Scientist: The target is a proteinase inhibitor I42 chagasin domain-containing protein from Pseudomonas.

Its sequence is: MTAEEKALEAPFLKEAVEGVLYVDQLKEYAHGQVVILSASLEDKITFKVWTTTGNNWSETKSAESAPSVMVFDIPADIFTKNMQPGAGANLQYSVKRGKQDLGESPATKIRLEK

The starting minibinder is: MSEAEARRLRYGLRAWREEVRRRLHFAGQLVDMHREDLAAARGEAGLEEARRRGREYLEAIRAWLRRLPADFEEIIQ

Predicted complex (target, then binder):
Amino acid sequence: MTAEEKALEAPFLKEAVEGVLYVDQLKEYAHGQVVILSASLEDKITFKVWTTTGNNWSETKSAESAPSVMVFDIPADIFTKNMQPGAGANLQYSVKRGKQDLGESPATKIRLEK
Amino acid sequence: MSEAEARRLRYGLRAWREEVRRRLHFAGQLVDMHREDLAAARGEAGLEEARRRGREYLEAIRAWLRRLPADFEEIIQ
Repeated sequence: MTAEEKALEAPFLKEAVEGVLYVDQLKEYAHGQVVILSASLEDKITFKVWTTTGNNWSETKSAESAPSVMVFDIPADIFTKNMQPGAGANLQYSVKRGKQDLGESPATKIRLEK
Repeated sequence: MSEAEARRLRYGLRAWREEVRRRLHFAGQLVDMHREDLAAARGEAGLEEARRRGREYLEAIRAWLRRLPADFEEIIQ
């Protein structure tokens, strides 16, 4: 790995406990968390969620400070819509700095329960 | 208190406990970054810059930990 290809840390989901999200416990949002250890003011973070039940969501935010933790408000219905036993969700973000693609994080896999 | 309310309280407390662990892990990462900054620093100017960045790390840690007590209060009220 070169100095330019730092490993990005997988995102967290605030409401998950041991990799499980109990969707009936959510209010309006779940909160995706991205640890930013270093950043430029030009960095754009795109957070993506996709579920095994066909739901997709994304949002892009600029890094405003570093080090910090960025929080993405994910509408709860992304997780609750078409809920079925055995459903899961994947969370991942990517980072761009101006024209440069800095890479994608590992995906965080979450099991969905009622 | 109902069974549903008790379940919600226990779930909230477990999630909060995991959140505490994650926020402390963030703090440890910033401590490691400060140690690296000090090891890489050169001369008095380098050390001064490393100290400045260390104070920024402290403020980031404070900012991320600040809401933990209020979050706990919301769970138990």

Colleague: Every structure and binding outcome here comes from prediction rather than measurement.

Scientist: What happens when the binder takes H25R and A63R together?

Colleague: That mutant is more likely to bind, by the model. In the binder's first helix, His25 only grazes the target's Glu9, whereas the longer, positively charged Arg25 forms a salt bridge with it. In the second helix, Ala63 has no lasting contact, and Arg63 just brushes the target's loop residues Ser65 and Pro67. The binder's Arg14 also gains a salt bridge to the target's Glu18. Better charge pairing may explain the gain, but neither mutation can take the credit alone. Both go into the template, the best design so far, on which each new mutant is built and against which it is judged.

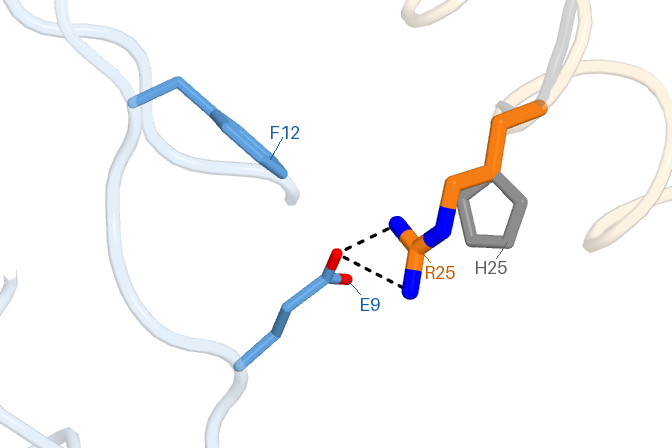
H25R is shown with the target's Glu9 and Phe12, with the old side chain in gray, the new one in orange and target residues in blue. Throughout, dashed lines are the polar contacts of just the one model drawn; some don't hold up in repeat predictions, and the text doesn't count them.

Scientist: What does E19D do?

Colleague: It is expected to enhance affinity. Glu19, in the binder's first helix, hydrogen bonds to Gln33 on a target strand, and Asp19 does the same. Aspartate keeps the negative charge on a side chain one carbon shorter, so it may give up less freedom in making that bond, though the contacts themselves show no difference. Asp19 joins Arg25 and Arg63 in the template.

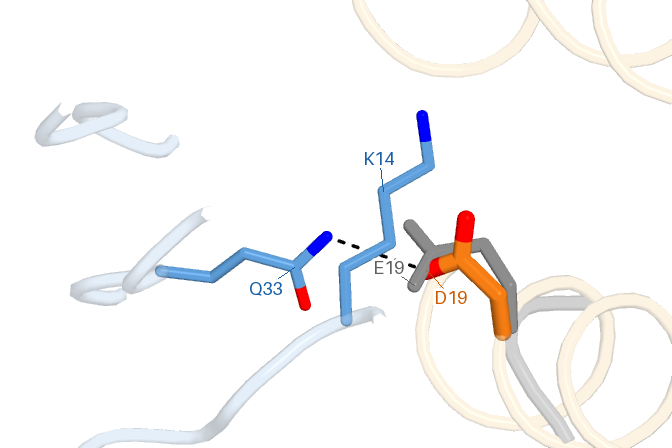
E19D is shown with the target's Lys14 and Gln33.

Scientist: How about W64Y?

Colleague: By the model, binding becomes less likely. Trp64, in the binder's second helix, lies against the target's strand residues Gln33, Val69 and Val71, while Tyr64 keeps only Val69. The broad double ring of tryptophan probably covers this largely nonpolar patch better than tyrosine's single ring. The template keeps Trp64.

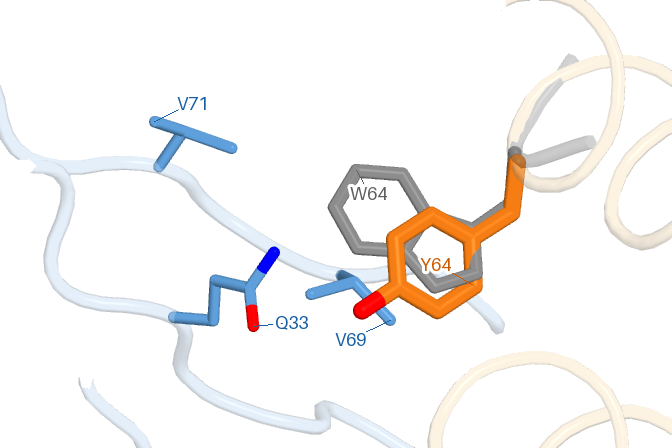
W64Y is shown with the target's Gln33, Val69 and Val71.

Scientist: And R22L, in the first helix?

Colleague: That mutation is expected to reduce affinity. In the template, Arg22 rests against the target's Phe12 and hydrogen bonds to its Gln33. Leucine preserves the contact with the aromatic ring but has no polar group on its side chain to make the bond. Arginine seems to suit this spot because it offers both a hydrocarbon stem and a hydrogen-bonding tip, and it stays.

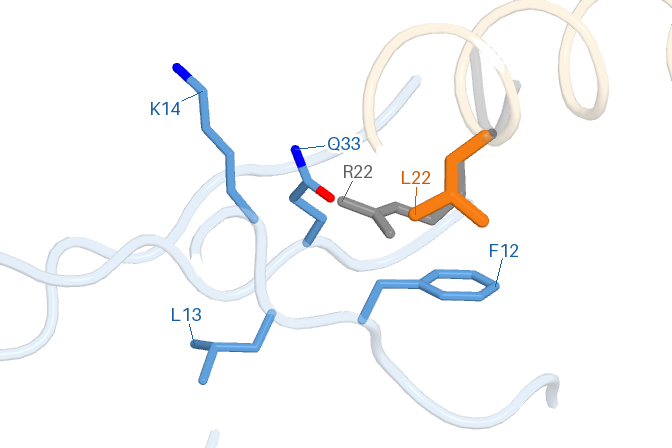
R22L is shown with the target's Phe12, Leu13, Lys14 and Gln33.

Scientist: What if R22V is combined with R63D?

Colleague: The model makes this mutant less likely to bind, and neither mutation is kept. Like leucine, the binder's Val22 touches the target's Phe12 but loses the hydrogen bond to Gln33. The binder's Asp63 gives up arginine's light touch on the target's Ser65 and Pro67, while its Asp19 comes to rest against the target's Lys14. The result fits a need for a hydrogen bond from position 22, but the charge reversal at 63 could contribute too.

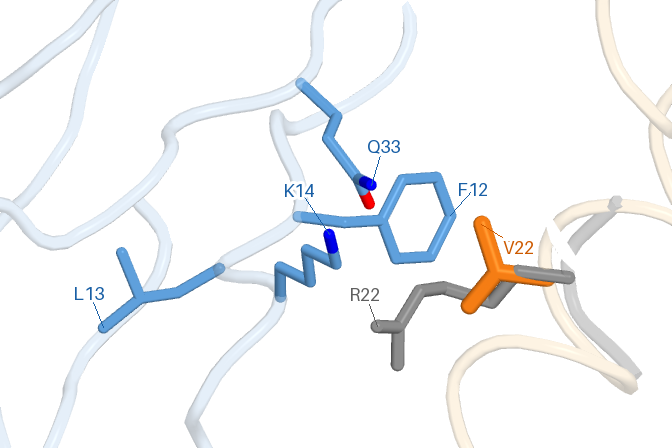
R22V is shown with the target's Phe12, Leu13, Lys14 and Gln33.

Scientist: How does R23F fare?

Colleague: Reduced affinity is expected. Arg23, in the binder's first helix, sits close to the target's Lys14, so removing its positive charge might look helpful. But Phe23 finds no stable partner on the target, and the binder's Trp64 loses contact with the target's Gln33 and Val71. Disturbing the tryptophan's packing may cost more than relieving the repulsion gains. Arg23 remains.

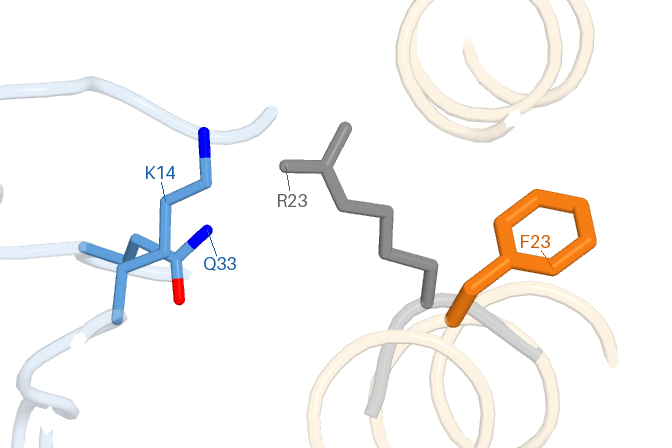
R23F is shown with the target's Lys14 and Gln33.

Scientist: What about A50V with W64Y, both in the second helix?

Colleague: This mutant is far less likely to bind, by the model. Binder position 50 makes no persistent contact as either alanine or valine. Tyr64 touches the target's Val35 and Val69, but lacks tryptophan's contacts with Gln33 and Val71. The drop is larger than with W64Y alone, which suggests that Val50 adds a cost, perhaps because side chains branched near the backbone suit a helix less well than alanine. The template is unchanged.

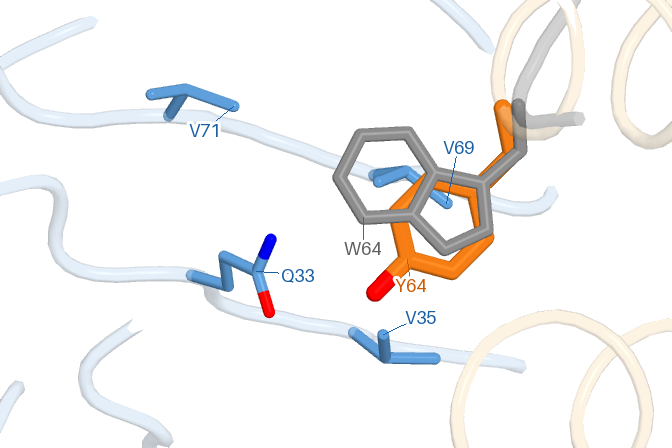
W64Y is shown with the target's Gln33, Val35, Val69 and Val71.

Scientist: What comes of V31I?

Colleague: Predicted affinity is about the same. Neither valine nor isoleucine at this first-helix position engages the target in a lasting way, so the extra carbon presumably has nothing to add to the interface. The template retains Val31.

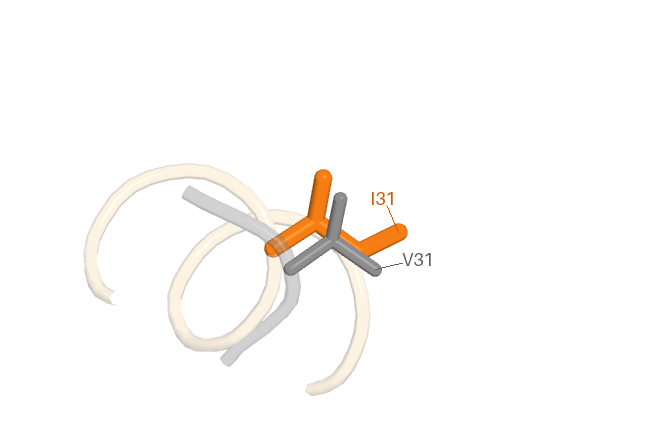
V31I is shown, with no target residue close enough to be drawn.

Scientist: And its neighbor, with L30I?

Colleague: That one is expected to reduce affinity. The binder's Leu30 sits against the target's Pro67, and so does Ile30, so the contacts alone don't explain the loss. The side chains are equal in size but branch at different points, and leucine's shape may fit the proline ring or the helix better. Leu30 stays.

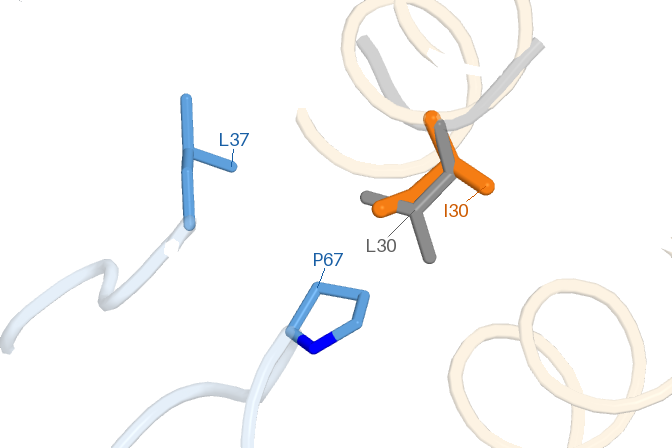
L30I is shown with the target's Leu37 and Pro67.

Scientist: What does L30F do at the same position?

Colleague: By the model, it makes binding much less likely. Phe30 keeps the target's Pro67 and also reaches its Leu37, but the surrounding contacts rearrange. The binder's Phe26 leaves the target's Pro67 and Ser68 and picks up Glu9 and Phe12, and the binder's Arg25 loses its salt bridge to Glu9. The bulky ring may be crowding Phe26 out of place. Together with L30I, this suggests that both size and shape matter here, and the template keeps leucine.

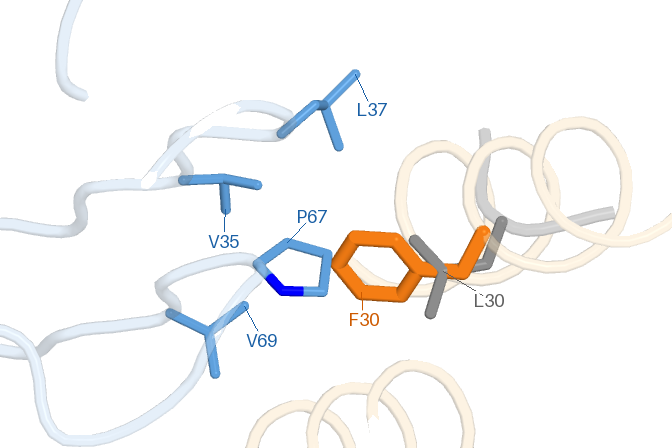
L30F is shown with the target's Val35, Leu37, Pro67 and Val69.

Scientist: How does H34L turn out?

Colleague: The mutant is about as likely to bind as the template, by the model. Position 34, further along the binder's first helix, has no sustained contact with the target before or after. Trading a polar ring for a hydrophobic side chain apparently matters little there, and the mutation is not carried forward.

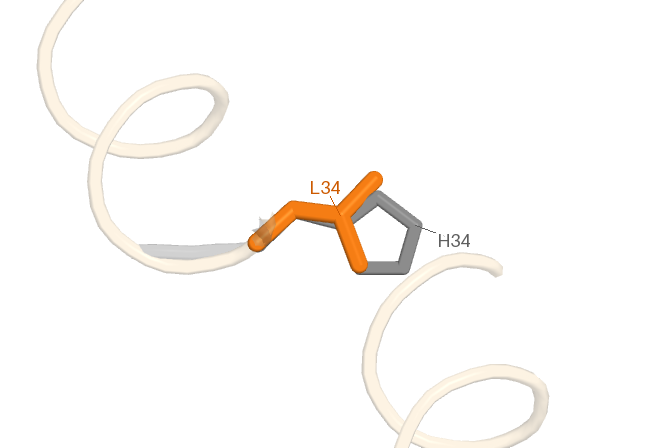
H34L is shown, with no target residue near enough to be drawn.

Scientist: Suppose V31I and W64Y come together.

Colleague: The pair is expected to reduce affinity. The binder's Ile31 again has no firm contact, and its Tyr64 again holds the target's Val69 while losing Gln33 and Val71. Since V31I alone changes little and W64Y alone is unfavorable, losing the tryptophan is the likely cause. Neither enters the template.

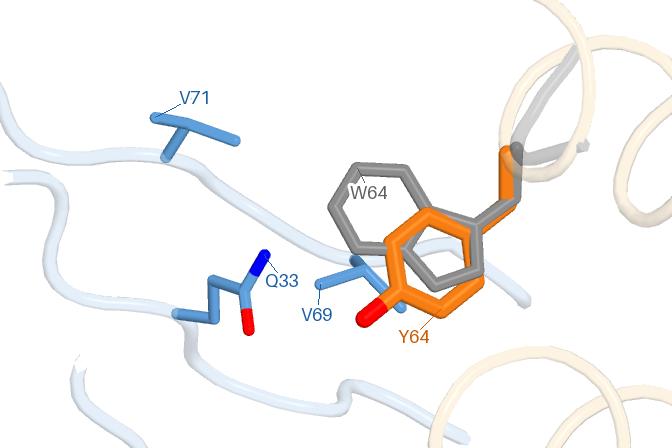
W64Y is shown with the target's Gln33, Val69 and Val71.

Scientist: What is the effect of Y57V?

Colleague: A large reduction in affinity is expected. Tyr57, in the binder's second helix, leans on the target's Pro67, and the shorter valine loses that contact. The binder's Phe26 also comes away from the target's Pro67 and Ser68, while Trp64 exchanges the target's Gln33 for Ser68. Aromatic rings pair well with proline, so the tyrosine may both hold this loop and help position the binder's other rings. Tyr57 is retained.

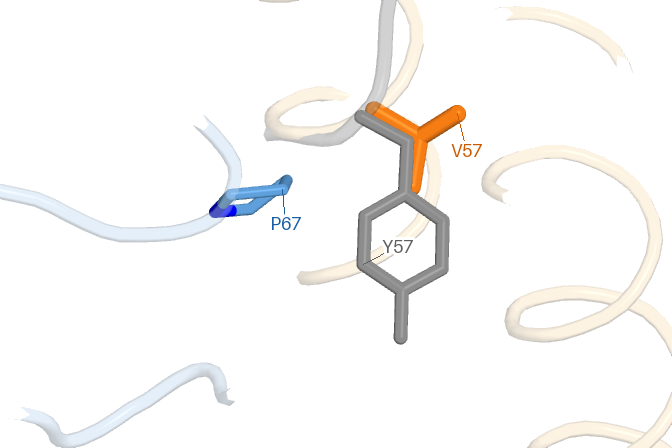
Y57V is shown with the target's Pro67.

Scientist: And Y57V together with D71L?

Colleague: This mutant too is far less likely to bind, by the model. Val57 again misses the target's Pro67. In the same binder helix, Asp71 forms a salt bridge with the target's Lys14, whereas Leu71 merely lies against it. The binder's Arg23 is no longer close to that lysine's like charge, but this brings no rescue. Y57V is already very costly alone, so the price of losing the salt bridge is unclear. The template stays as it is.

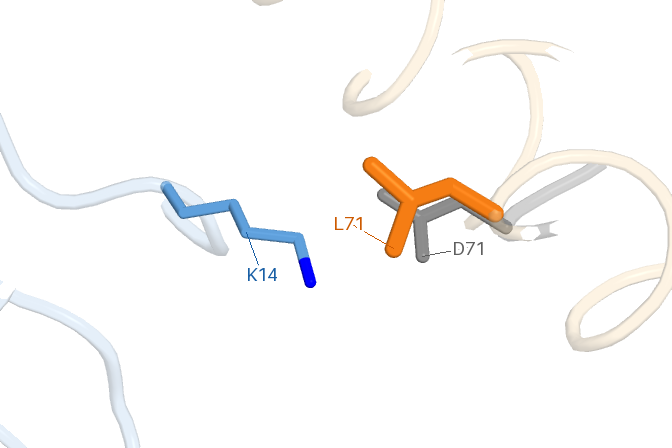
D71L is shown with the target's Lys14.

Scientist: What about E36A?

Colleague: Affinity is expected to stay roughly level. Glu36, in the binder's first helix, has no regular partner on the target, and neither does Ala36. Its negative charge seems to contribute little, and with no gain from the swap, the template keeps glutamate.

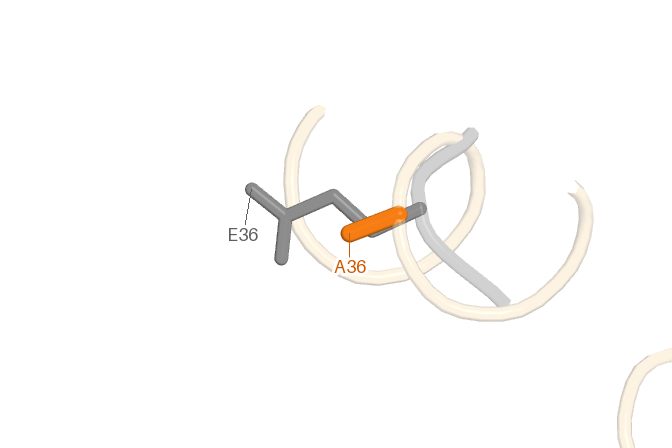
E36A is shown, with no target residue close enough to be drawn.

Scientist: How does R63S compare with the template?

Colleague: It is much less likely to bind, by the model. The binder's Arg63 only skims the target's Ser65 and Pro67, and Ser63 makes no steady contact. So faint an interaction doesn't account for so large a drop. Nor do the contacts explain why the mutant with R22V and R63D, which loses the same touch, suffers less. Arginine is favored over serine for reasons that remain uncertain, and it stays.

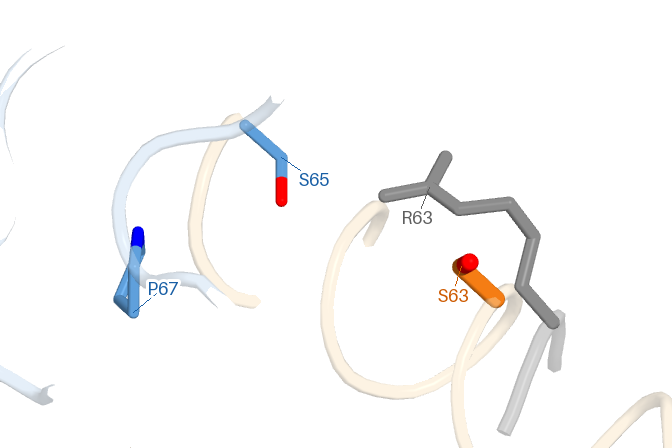
R63S is shown with the target's Ser65 and Pro67.

Scientist: Which design comes out best overall?

Colleague: The template carrying E19D, H25R and A63R. By the model, it is far more likely to bind than the starting design, and its interface is predicted with confidence.

Its sequence is: MSEAEARRLRYGLRAWREDVRRRLRFAGQLVDMHREDLAAARGEAGLEEARRRGREYLEAIRRWLRRLPADFEEIIQ

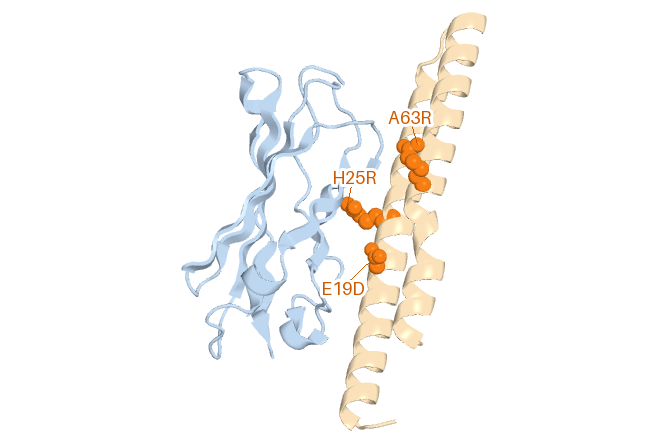
The whole final complex is shown with the target in pale blue, the binder in pale orange and the side chains changed by E19D, H25R and A63R as orange spheres.

Scientist: So what does this target want from a binder?

Colleague: The predictions favor a closely fitted nonpolar center over the target's Pro67 and the nearby strands. On the binder, that means an aromatic Tyr57 and a leucine at 30 against the proline, and a broad Trp64 across the target's Gln33, Val69 and Val71. The binder's Phe26 shares this patch, and its Tyr11 lies against the target's Val17, Tyr22 and Gln25, though no mutant tests either.

Around that center, the predictions favor matched polar side chains: a short acidic Asp19 and a long Arg22 to hydrogen bond with the target's Gln33, and arginines at 25 and 63, the former pairing with the target's Glu9. The binder's Arg14 and Asp71 add salt bridges to the target's Glu18 and Lys14, respectively, although their separate worth is unknown.

The predictions argue against shrinking the aromatics at binder positions 57 and 64, reshaping or enlarging Leu30, making Arg22 or Arg23 hydrophobic, and cutting Arg63 down to serine. The single mutations at 31, 34 and 36, which lack lasting target contacts, leave predicted affinity about where it is.